# A minibinder on the sheet of an actinomycete thioesterase domain

The binder covered a surface made mostly of β-strands and adjoining loops on its target, a thioesterase domain-containing protein from Actinomycetes. Leucines, an isoleucine and several threonines lay there among charged side chains.

Target sequence: MTDTDHNFLTTIGAPLPQADDGHATLTMDADDRHLNDAGTVHGGLLATLVDTTMGAAILSVVDDETPATSQLTVTYLRPGKPGPLTVTATVRKRGDRLTICEAEVKQDGKSLVHALATFALKEN

Starting binder, 93 residues: QTSRELLKKMVRLNLLLAGISEEDAESAAEITAEAMEEFEAKLEAEGDEEALANLRQSFSPETLEANIEPLEEAKKNGEKYSAVVVVVPFVPN

Modelled complex:
């Protein structure tokens, strides 16, 4: 019996990030399901997208290790609206036990969210 | 008391509370501050005054000090965190 049909990303309509060499991207179309009561894109959705995309970037450069977020700073710069979102993430520094990652969500060529995080690496 | 030093202090305290060594926490805090300065410079170069103002408000000394205070109290009390600490400033309208 598989559990893949109830993946959180699938539930919110987000594809898996595409990741290579410490860089990851994710695009998705925000629609009415993703809005807060004020009619802008939920901040929690945006935080989820940056965390997920950063994790994918890290997984593209580690072997047999699982990243766990130790510190995450998400800065909301501009409200999001329905339509395409582009998320990018980049590994900035890979240390023995910690990896620092940076991410951004853009819409219409402008930054909605900036994120910086420190991940602890756990051996599997 | 600069925003840079306060940001580093906040990140360092978060990581110490998560069980990260002092040496690693200091290194991560320095890299985080450098990345934030680079992002600020990018917004300046793009002329995105709205995003720049919001970034600067989110990392004002007042905002950072308010986030640091509970971390210092937690450290004083010997608390440990096992979860992500997220600092999420409110987006204006």
């Amino acid at each position: 019996m598989t559990d893949t049909d109830h993946n959180f990303l699938t539930t919110i309509g987000a594809p898996l990030p595409q990741a290579d060499d410490g860089h990851a991207t994710l695009t998705m179309d925000a629609d009415d399901r993703h809005l807060n009561d004020a009619g802008t894109v939920h901040g929690g959705l945006l935080a989820t997208l940056v965390d997920t995309t950063m994790g994918a970037a890290i997984l593209s450069v580690v072997d047999d290790e699982t990243p766990a977020t130790s510190q995450l700073t998400v800065t909301y710069l501009r409200p999001g609206k329905p339509g395409p979102l582009t998320v990018t993430a980049t590994v900035r520094k890979r240390g023995d036990r910690l990896t620092i990652c940076e991410a951004e969500v853009k819409q219409d060529g402008k930054s909605l969210v900036h994120a910086l995080a420190t991940f602890a690496l756990k051996e599997n | 008391q600069t925003s840079r030093e306060l940001l580093k202090k906040m990140v360092r305290l978060n990581l110490l509370l998560a069980g990260i060594s002092e040496e690693d926490a200091e290194s991560a805090a320095e890299i985080t501050a450098e990345a934030m300065e680079e992002f600020e410079a990018k917004l300046e170069a793009e002329g995105d005054e709205e995003a720049l103002a919001n970034l600067r408000q989110s990392f004002s000394p007042e905002t950072l000090e308010a986030n640091i205070e509970p971390l210092e109290e937690a450290k004083k009390n010997g608390e440990k965190y096992s979860a992500v600490v997220v600092v999420v400033p409110f987006v204006p309208n």

All structures and binding outcomes here were computed, and none rests on a measured affinity. Each variant was compared with the working design, meaning the best one up to that point, and only an improvement replaced it.

## 1. Position 31

Aspartate in place of the binder's Ile31 was predicted to be tolerated. In helix 2, the isoleucine had rested against the target's Lys93 and Ile100. Aspartate lost Ile100, as did the binder's Ala28, but formed a salt bridge with Lys93. The charge pairing may have offset the lost hydrophobic contact.

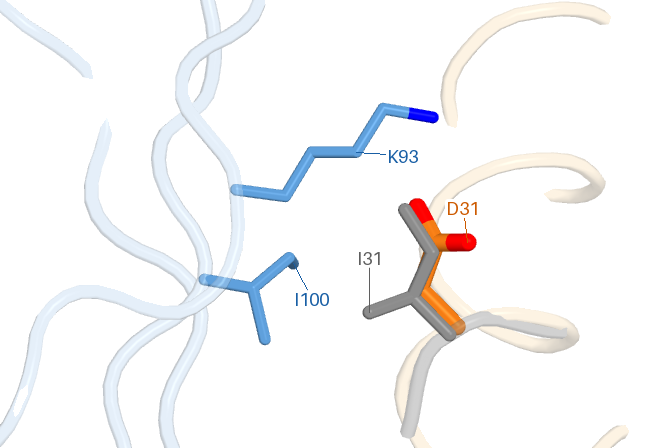
Aspartate (orange) in place of Ile31 (gray), with the target's Lys93 and Ile100 (blue). Here and below, any dashes link polar atoms that lie close in one sampled model; some don't hold up in repeat predictions, and the text doesn't count them.

## 2. Position 39

With valine in place of Phe39, the binder ranked far worse. The phenylalanine ring, also in helix 2, had spanned the target's Leu77, Glu104 and His114, whereas valine reached only His114. The binder's Leu15 also slipped off target residues Ser70 and Gln71. Valine was hydrophobic but apparently too short to fill this space.

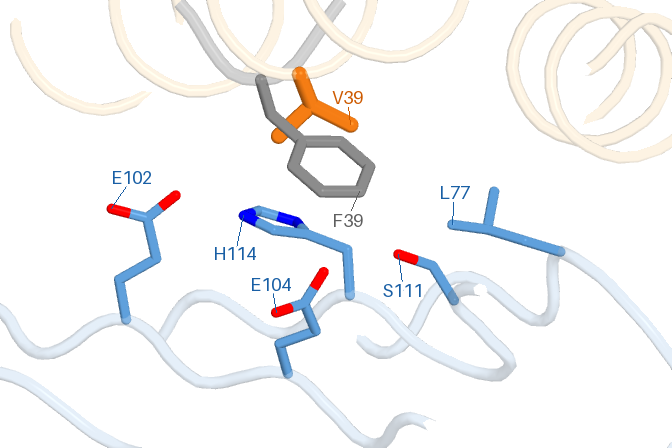
Valine in place of Phe39, with the target's Leu77, Glu104 and His114.

## 3. Positions 36, 54 and 83

Leucine in place of Met36, methionine in place of Asn54 and glycine in place of Ala83 left the ranking about level. Leu36 only grazed the target's His114 and Leu116, where methionine had nestled. In helix 3, Met54 still touched the target's Leu77 but could not repeat asparagine's hydrogen bond to its backbone. Loop position 83 remained marginal to the interface.

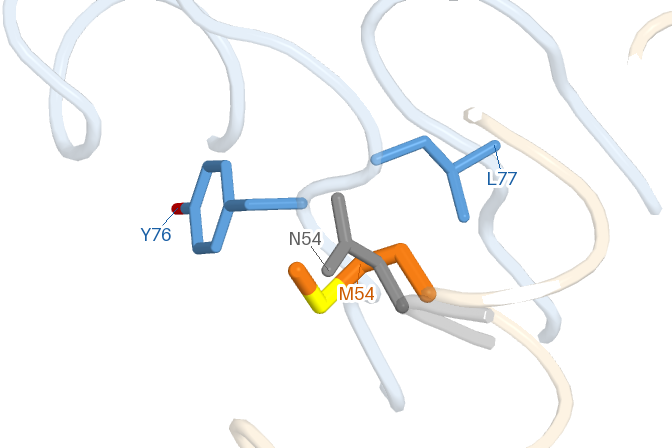
Methionine in place of Asn54, with the target's Tyr76 and Leu77.

## 4. Positions 35, 39 and 48

Glutamine in place of Ala35, asparagine in place of Phe39 and lysine in place of Asp48 were together predicted to be severely damaging. No reliable bound arrangement emerged, so only the original contacts could be read. Ala35 had lain against the target's Arg92 and Leu116, and Asp48 had paired with its Arg78. Losing the Phe39 ring and reversing that charge were both plausible causes.

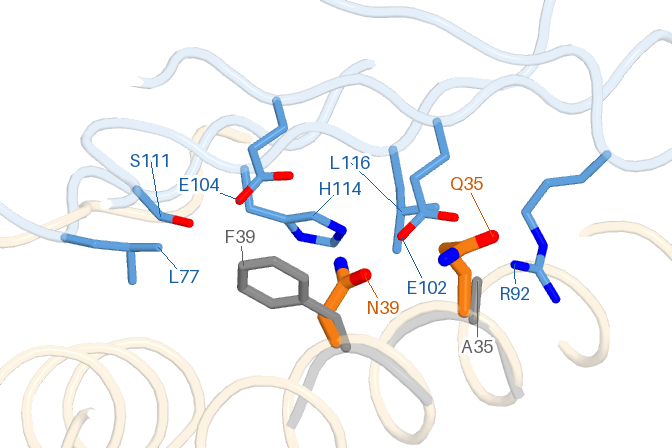
Asparagine in place of Phe39 and glutamine in place of Ala35, overlaid on the earlier pose, with target residues including Leu77, Arg92 and His114.

## 5. Position 35

Leucine in place of Ala35 was predicted to bind better. This helix 2 position kept the same target partners, Arg92 and Leu116, although the binder's Ala28 eased away from the target's Ile100. The larger side chain probably buried more nonpolar surface against Leu116 and the aliphatic stem of the arginine. Leu35 entered the working design.

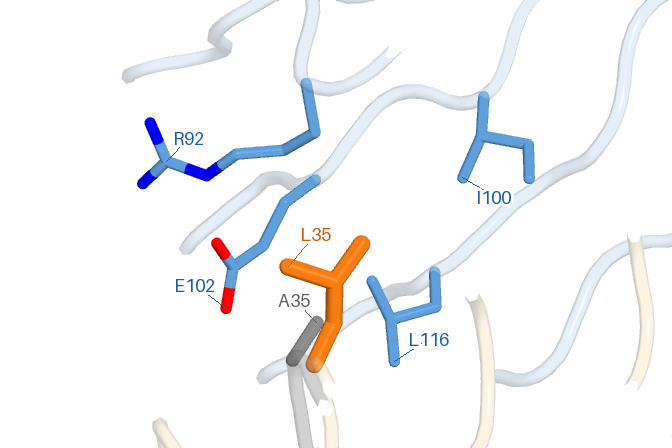
Leucine in place of Ala35, with the target's Arg92 and Leu116.

## 6. Position 89

Phenylalanine in place of Pro89 made little difference to the score. The loop proline had leaned on the target's Tyr76, which the new ring scarcely touched. That contact seemed to contribute little, and a nearby aromatic residue did not guarantee stacking.

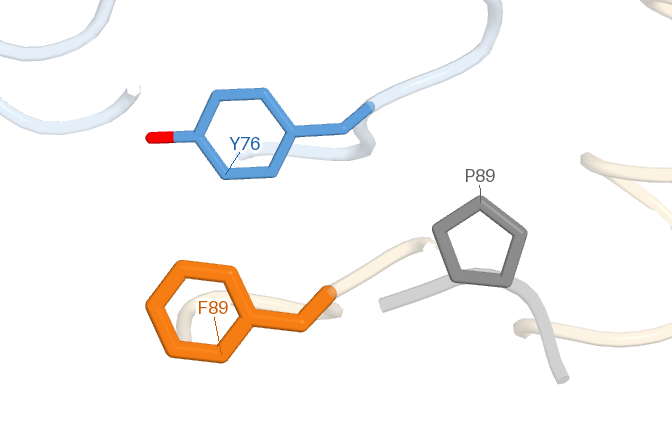
Phenylalanine in place of Pro89, with the old binder overlaid on the new pose beside the target's Tyr76.

## 7. Positions 28, 39 and 55

A variant with isoleucine in place of Ala28, valine in place of Phe39 and phenylalanine in place of Leu55 was far inferior by the score. Its placement on the target was uncertain. Ala28 had been peripheral, while Leu55 in helix 3 had covered the target's Thr75 and Leu77. Valine at 39 had already been costly alone, so the other mutations could not be judged.

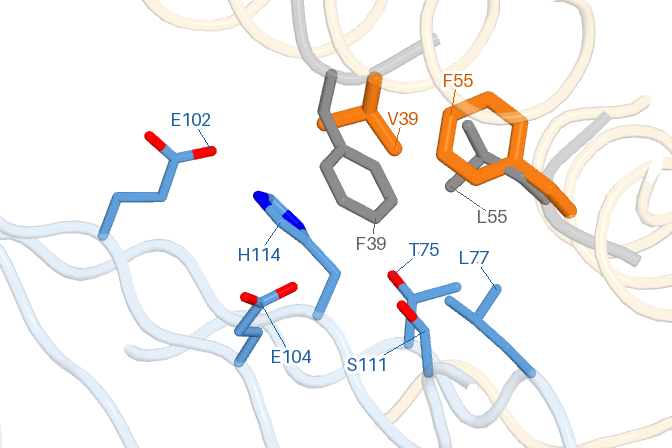
Valine in place of Phe39 and phenylalanine in place of Leu55, with target residues including Thr75, Leu77 and His114.

## 8. Position 39

Histidine in place of Phe39 ranked worse. Like valine, it retained the target's His114 but lost Leu77 and Glu104. Aromatic character was apparently not enough, and the site seemed to prefer the larger, less polar ring of phenylalanine.

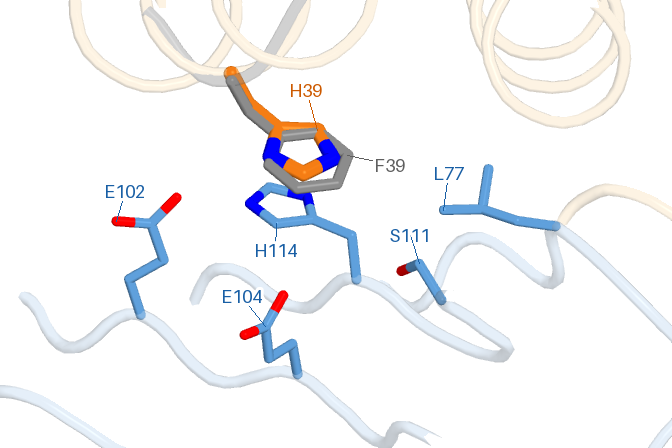
Histidine in place of Phe39, with the target's Leu77, Glu104 and His114.

## 9. Positions 35, 39 and 89

Combining alanine in place of Leu35, isoleucine in place of Phe39 and valine in place of Pro89 gave much worse predicted binding. The complex could not be modelled with confidence. The variant undid the earlier gain beside the target's Arg92 and Leu116 and removed the ring one helical turn away, probably thinning the hydrophobic face of helix 2.

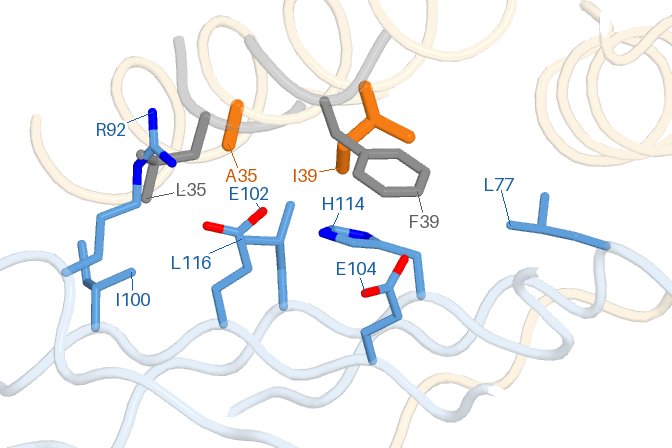
Isoleucine in place of Phe39 and alanine in place of Leu35, with target residues including Leu77, Arg92 and Leu116.

## 10. Position 14

Glutamine in place of Asn14 was predicted to be advantageous. Both residues touched the target's Gln71 from helix 1, but glutamine also hydrogen-bonded to its Thr73 and the backbone of its Leu72. One extra methylene presumably brought the amide within reach.

Elsewhere, the binder's Ala18 took over from Leu15 against the target's Ser70. Binder residues Glu46 and Phe90 also gained a salt bridge to Lys106 and a contact with Arg78, respectively. Gln14 was carried forward.

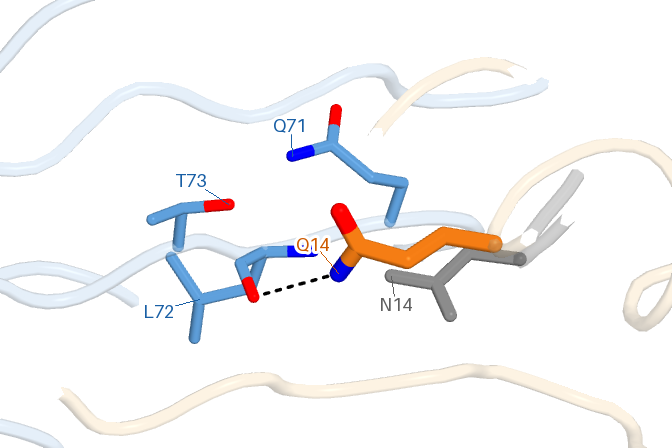
Glutamine in place of Asn14, with the target's Gln71, Leu72 and Thr73.

## 11. Positions 11, 31 and 50

Alanine in place of Val11, arginine in place of Ile31 and lysine in place of Glu50 proved inferior by the score. Ala11 in helix 1 nearly lost the target's Gln71, and Lys50 in helix 3 gave up a salt bridge to the target's Arg78. Arg31 kept isoleucine's partners and added a hydrogen bond to the backbone of the target's Arg92. The binder's Glu46 also approached the like-charged target Glu104. The losses seemed to outweigh the gains, though no mutation could be singled out.

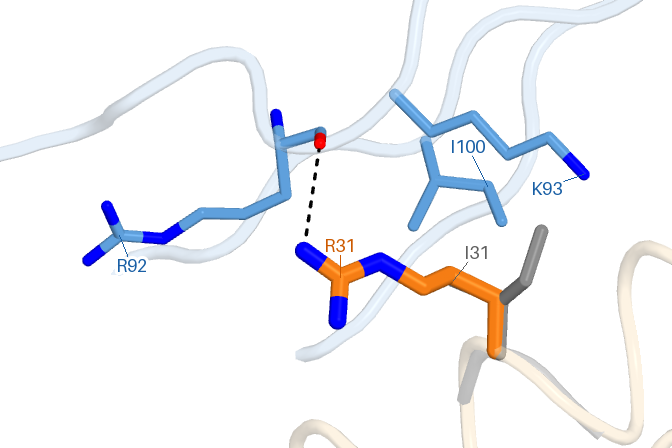
Arginine in place of Ile31, with the target's Arg92, Lys93 and Ile100.

## 12. Positions 39, 47 and 90

With valine in place of Phe39, aspartate in place of Gly47 and valine in place of Phe90, the ranking fell sharply. Val39 again reached only the target's His114, and loop position 47 made no lasting contact either way. Phe90 had lain along the target's Tyr76 to Pro79, a contact that valine abandoned. The binder's Gln14 lost its hydrogen bonds too, suggesting disruption well beyond the mutated sites.

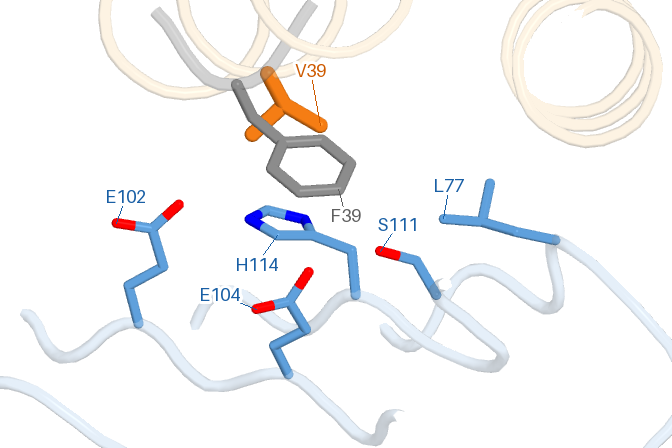
Valine in place of Phe39, with the target's Leu77, Glu104 and His114.

## 13. Position 48

Serine in place of Asp48 was predicted to be damaging. The loop aspartate had formed a salt bridge with the target's Arg78, while serine found no stable partner. The binder's Glu50 and Ala51 also stopped lying against target residues Arg78 and Leu77. The charge pair may therefore have helped seat the start of helix 3.

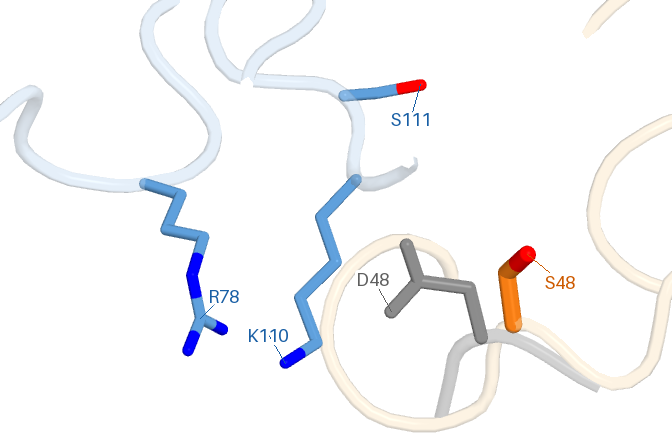
Serine in place of Asp48, with the target's Arg78, Lys110 and Ser111.

## 14. Position 42

Arginine in place of Lys42 scored about the same. From helix 2, either residue formed a salt bridge with the target's Glu104 while sitting near its like-charged Lys106. Conserving the charge seemed sufficient, even though the binder's Glu46 and Phe90 lost their recently gained contacts.

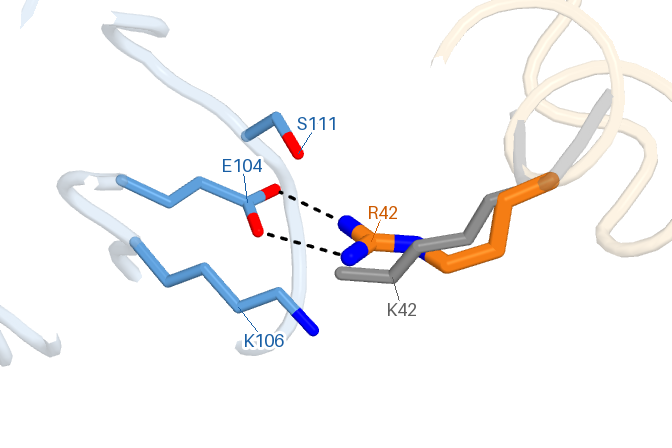
Arginine in place of Lys42, with the target's Glu104 and Lys106.

## 15. Positions 59, 89 and 93

Histidine in place of Phe59, glycine in place of Pro89 and isoleucine in place of Asn93 were superior by the score. In helix 3, His59 exchanged packing against the target's Thr73 and Thr75 for a hydrogen bond to Thr75. Gly89 stayed barely in contact. The binder's previously unengaged terminal residue, now Ile93, settled against the target's Gly43 and Tyr76 and used its backbone to hydrogen-bond with Asn36 and Gly43.

The binder's Val87 and Val91 gained contacts as Phe90 lost some, so glycine may have let the tail rearrange. Credit could not be divided, and all three mutations joined the working design.

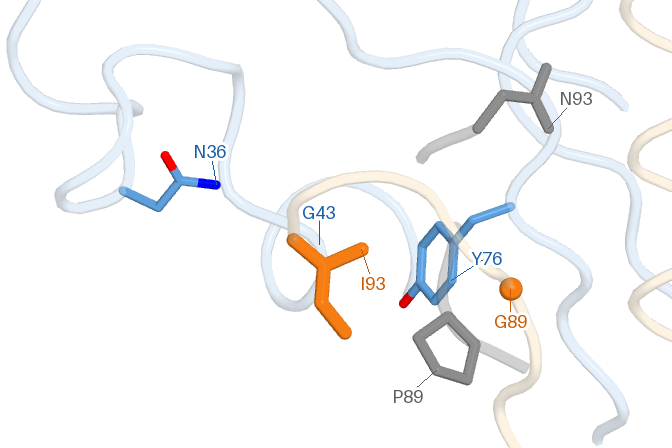
Isoleucine in place of Asn93 and glycine in place of Pro89, with the old binder overlaid on the new pose beside the target's Asn36, Gly43 and Tyr76.

## 16. Position 91

Glutamine in place of Val91 was tolerated in the prediction. The loop valine had touched the target's Tyr76 through Pro79, and glutamine kept only Tyr76. The binder's Ile93 released the target's Asn36 and Gly43, but Phe90 gained backbone pairing with the target's Tyr76 and contact with Pro79. The tail seemed to have more than one comparable way to lie.

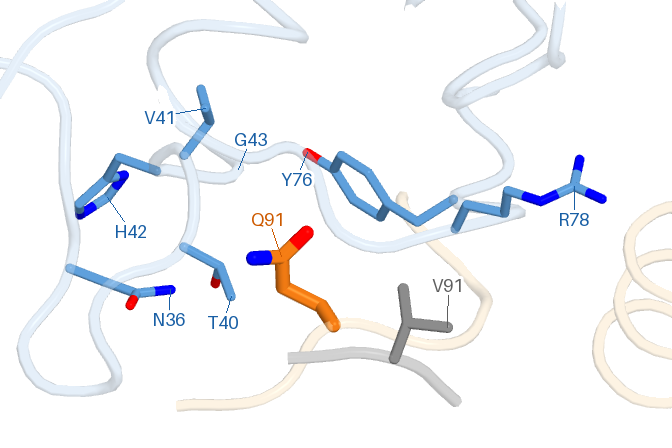
Glutamine in place of Val91, with target residues including Gly43, Tyr76 and Arg78.

## 17. Position 83

The binder ranked worse with proline in place of Ala83. Just before the binder's β-strand, alanine had sat against the target's Ser70, which proline only brushed. In helix 1, Ala18 ceded Ser70 to Leu15, and Gln14 lost its hydrogen bonds. Proline's constrained backbone may have shifted this end of the interface.

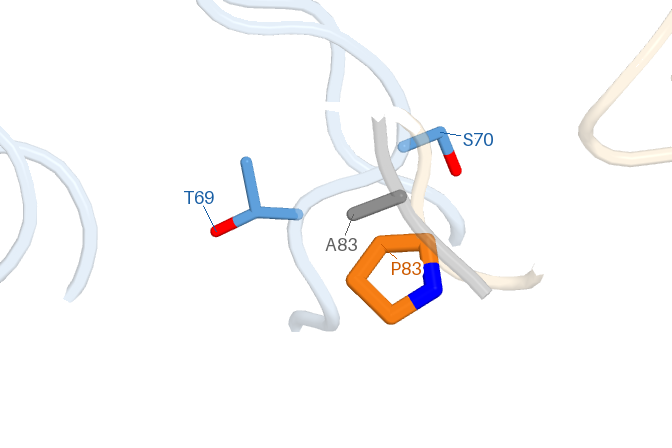
Proline in place of Ala83, with the target's Thr69 and Ser70.

## 18. Positions 87, 88 and 91

Histidine in place of Val87, lysine in place of Val88 and proline in place of Val91 were predicted to bind worse. None of the new residues held a contact. In the binder's strand, Val87 had rested on the target's Val74 and Tyr76, while Val88 had paired with their backbones. Valine favors β-structure, so these replacements probably loosened the pairing. The binder's Gln14 also traded its hydrogen-bond partners for the target's Gln71.

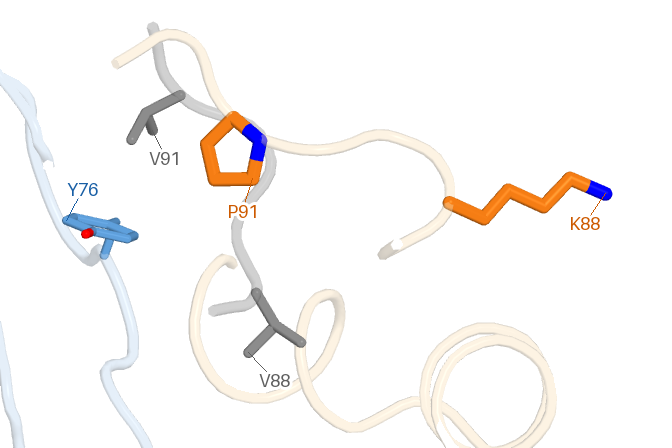
Proline in place of Val91 and lysine in place of Val88, with the old binder overlaid on the new pose beside the target's Tyr76.

## 19. Positions 48, 58 and 91

Glutamate in place of Asp48, threonine in place of Ser58 and leucine in place of Val91 lowered the ranking. Despite keeping the charge, Glu48 left the target's Arg78, hydrogen-bonded to its Ser111 and came near its like-charged Glu104. Thr58 remained peripheral. Leu91 lost the target's Leu77, and the binder's Ile93 lost its hydrogen bonds. The broken salt bridge echoed the serine variant, though its effect was not isolated here.

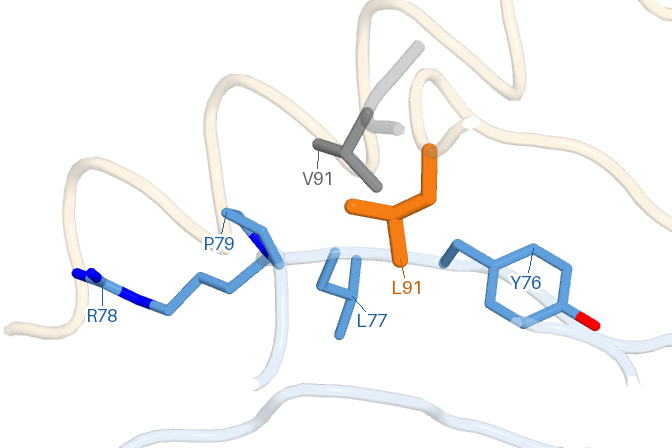
Leucine in place of Val91, with the target's Tyr76, Leu77, Arg78 and Pro79.

## What the target wanted

The best design was variant 15, which carried Gln14, Leu35, His59, Gly89 and Ile93. It ranked far better than the start, and its interface was predicted with confidence.

Final sequence: QTSRELLKKMVRLQLLLAGISEEDAESAAEITAELMEEFEAKLEAEGDEEALANLRQSHSPETLEANIEPLEEAKKNGEKYSAVVVVVGFVPI

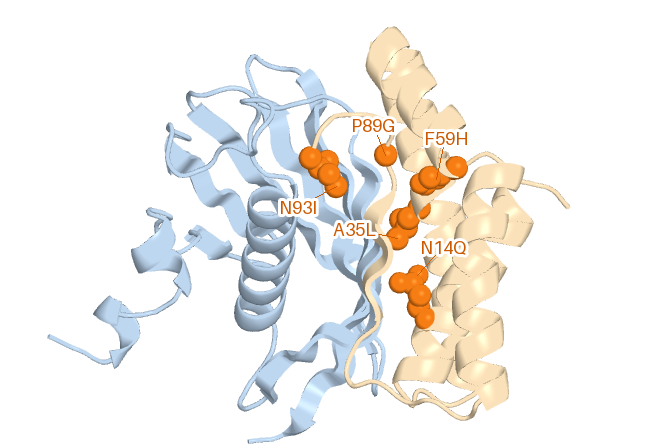
The final complex, with the target pale blue, the binder pale orange and side chains differing from the start as orange spheres.

The predictions favored a well-filled hydrophobic face on binder helix 2, with phenylalanine at 39 spanning the target's Leu77, Glu104 and His114, and leucine at 35 against its Arg92 and Leu116. They also favored polar groups of suitable length: glutamine at 14 for the target's Leu72 backbone and Thr73, and aspartate at 48 for its Arg78, supported by glutamate at 50. The binder's valine-rich strand, residues 84 to 88, paired with the target's backbone from Ser70 to Tyr76. His59, Gly89 and Ile93 were favored only as a set.

Binder positions 31, 42, 89 and 91 accepted some variation. The predictions argued against smaller or more polar residues at 39, losing the charge pairing with the target's Arg78, proline at 83, and replacing the valines along the strand and tail together.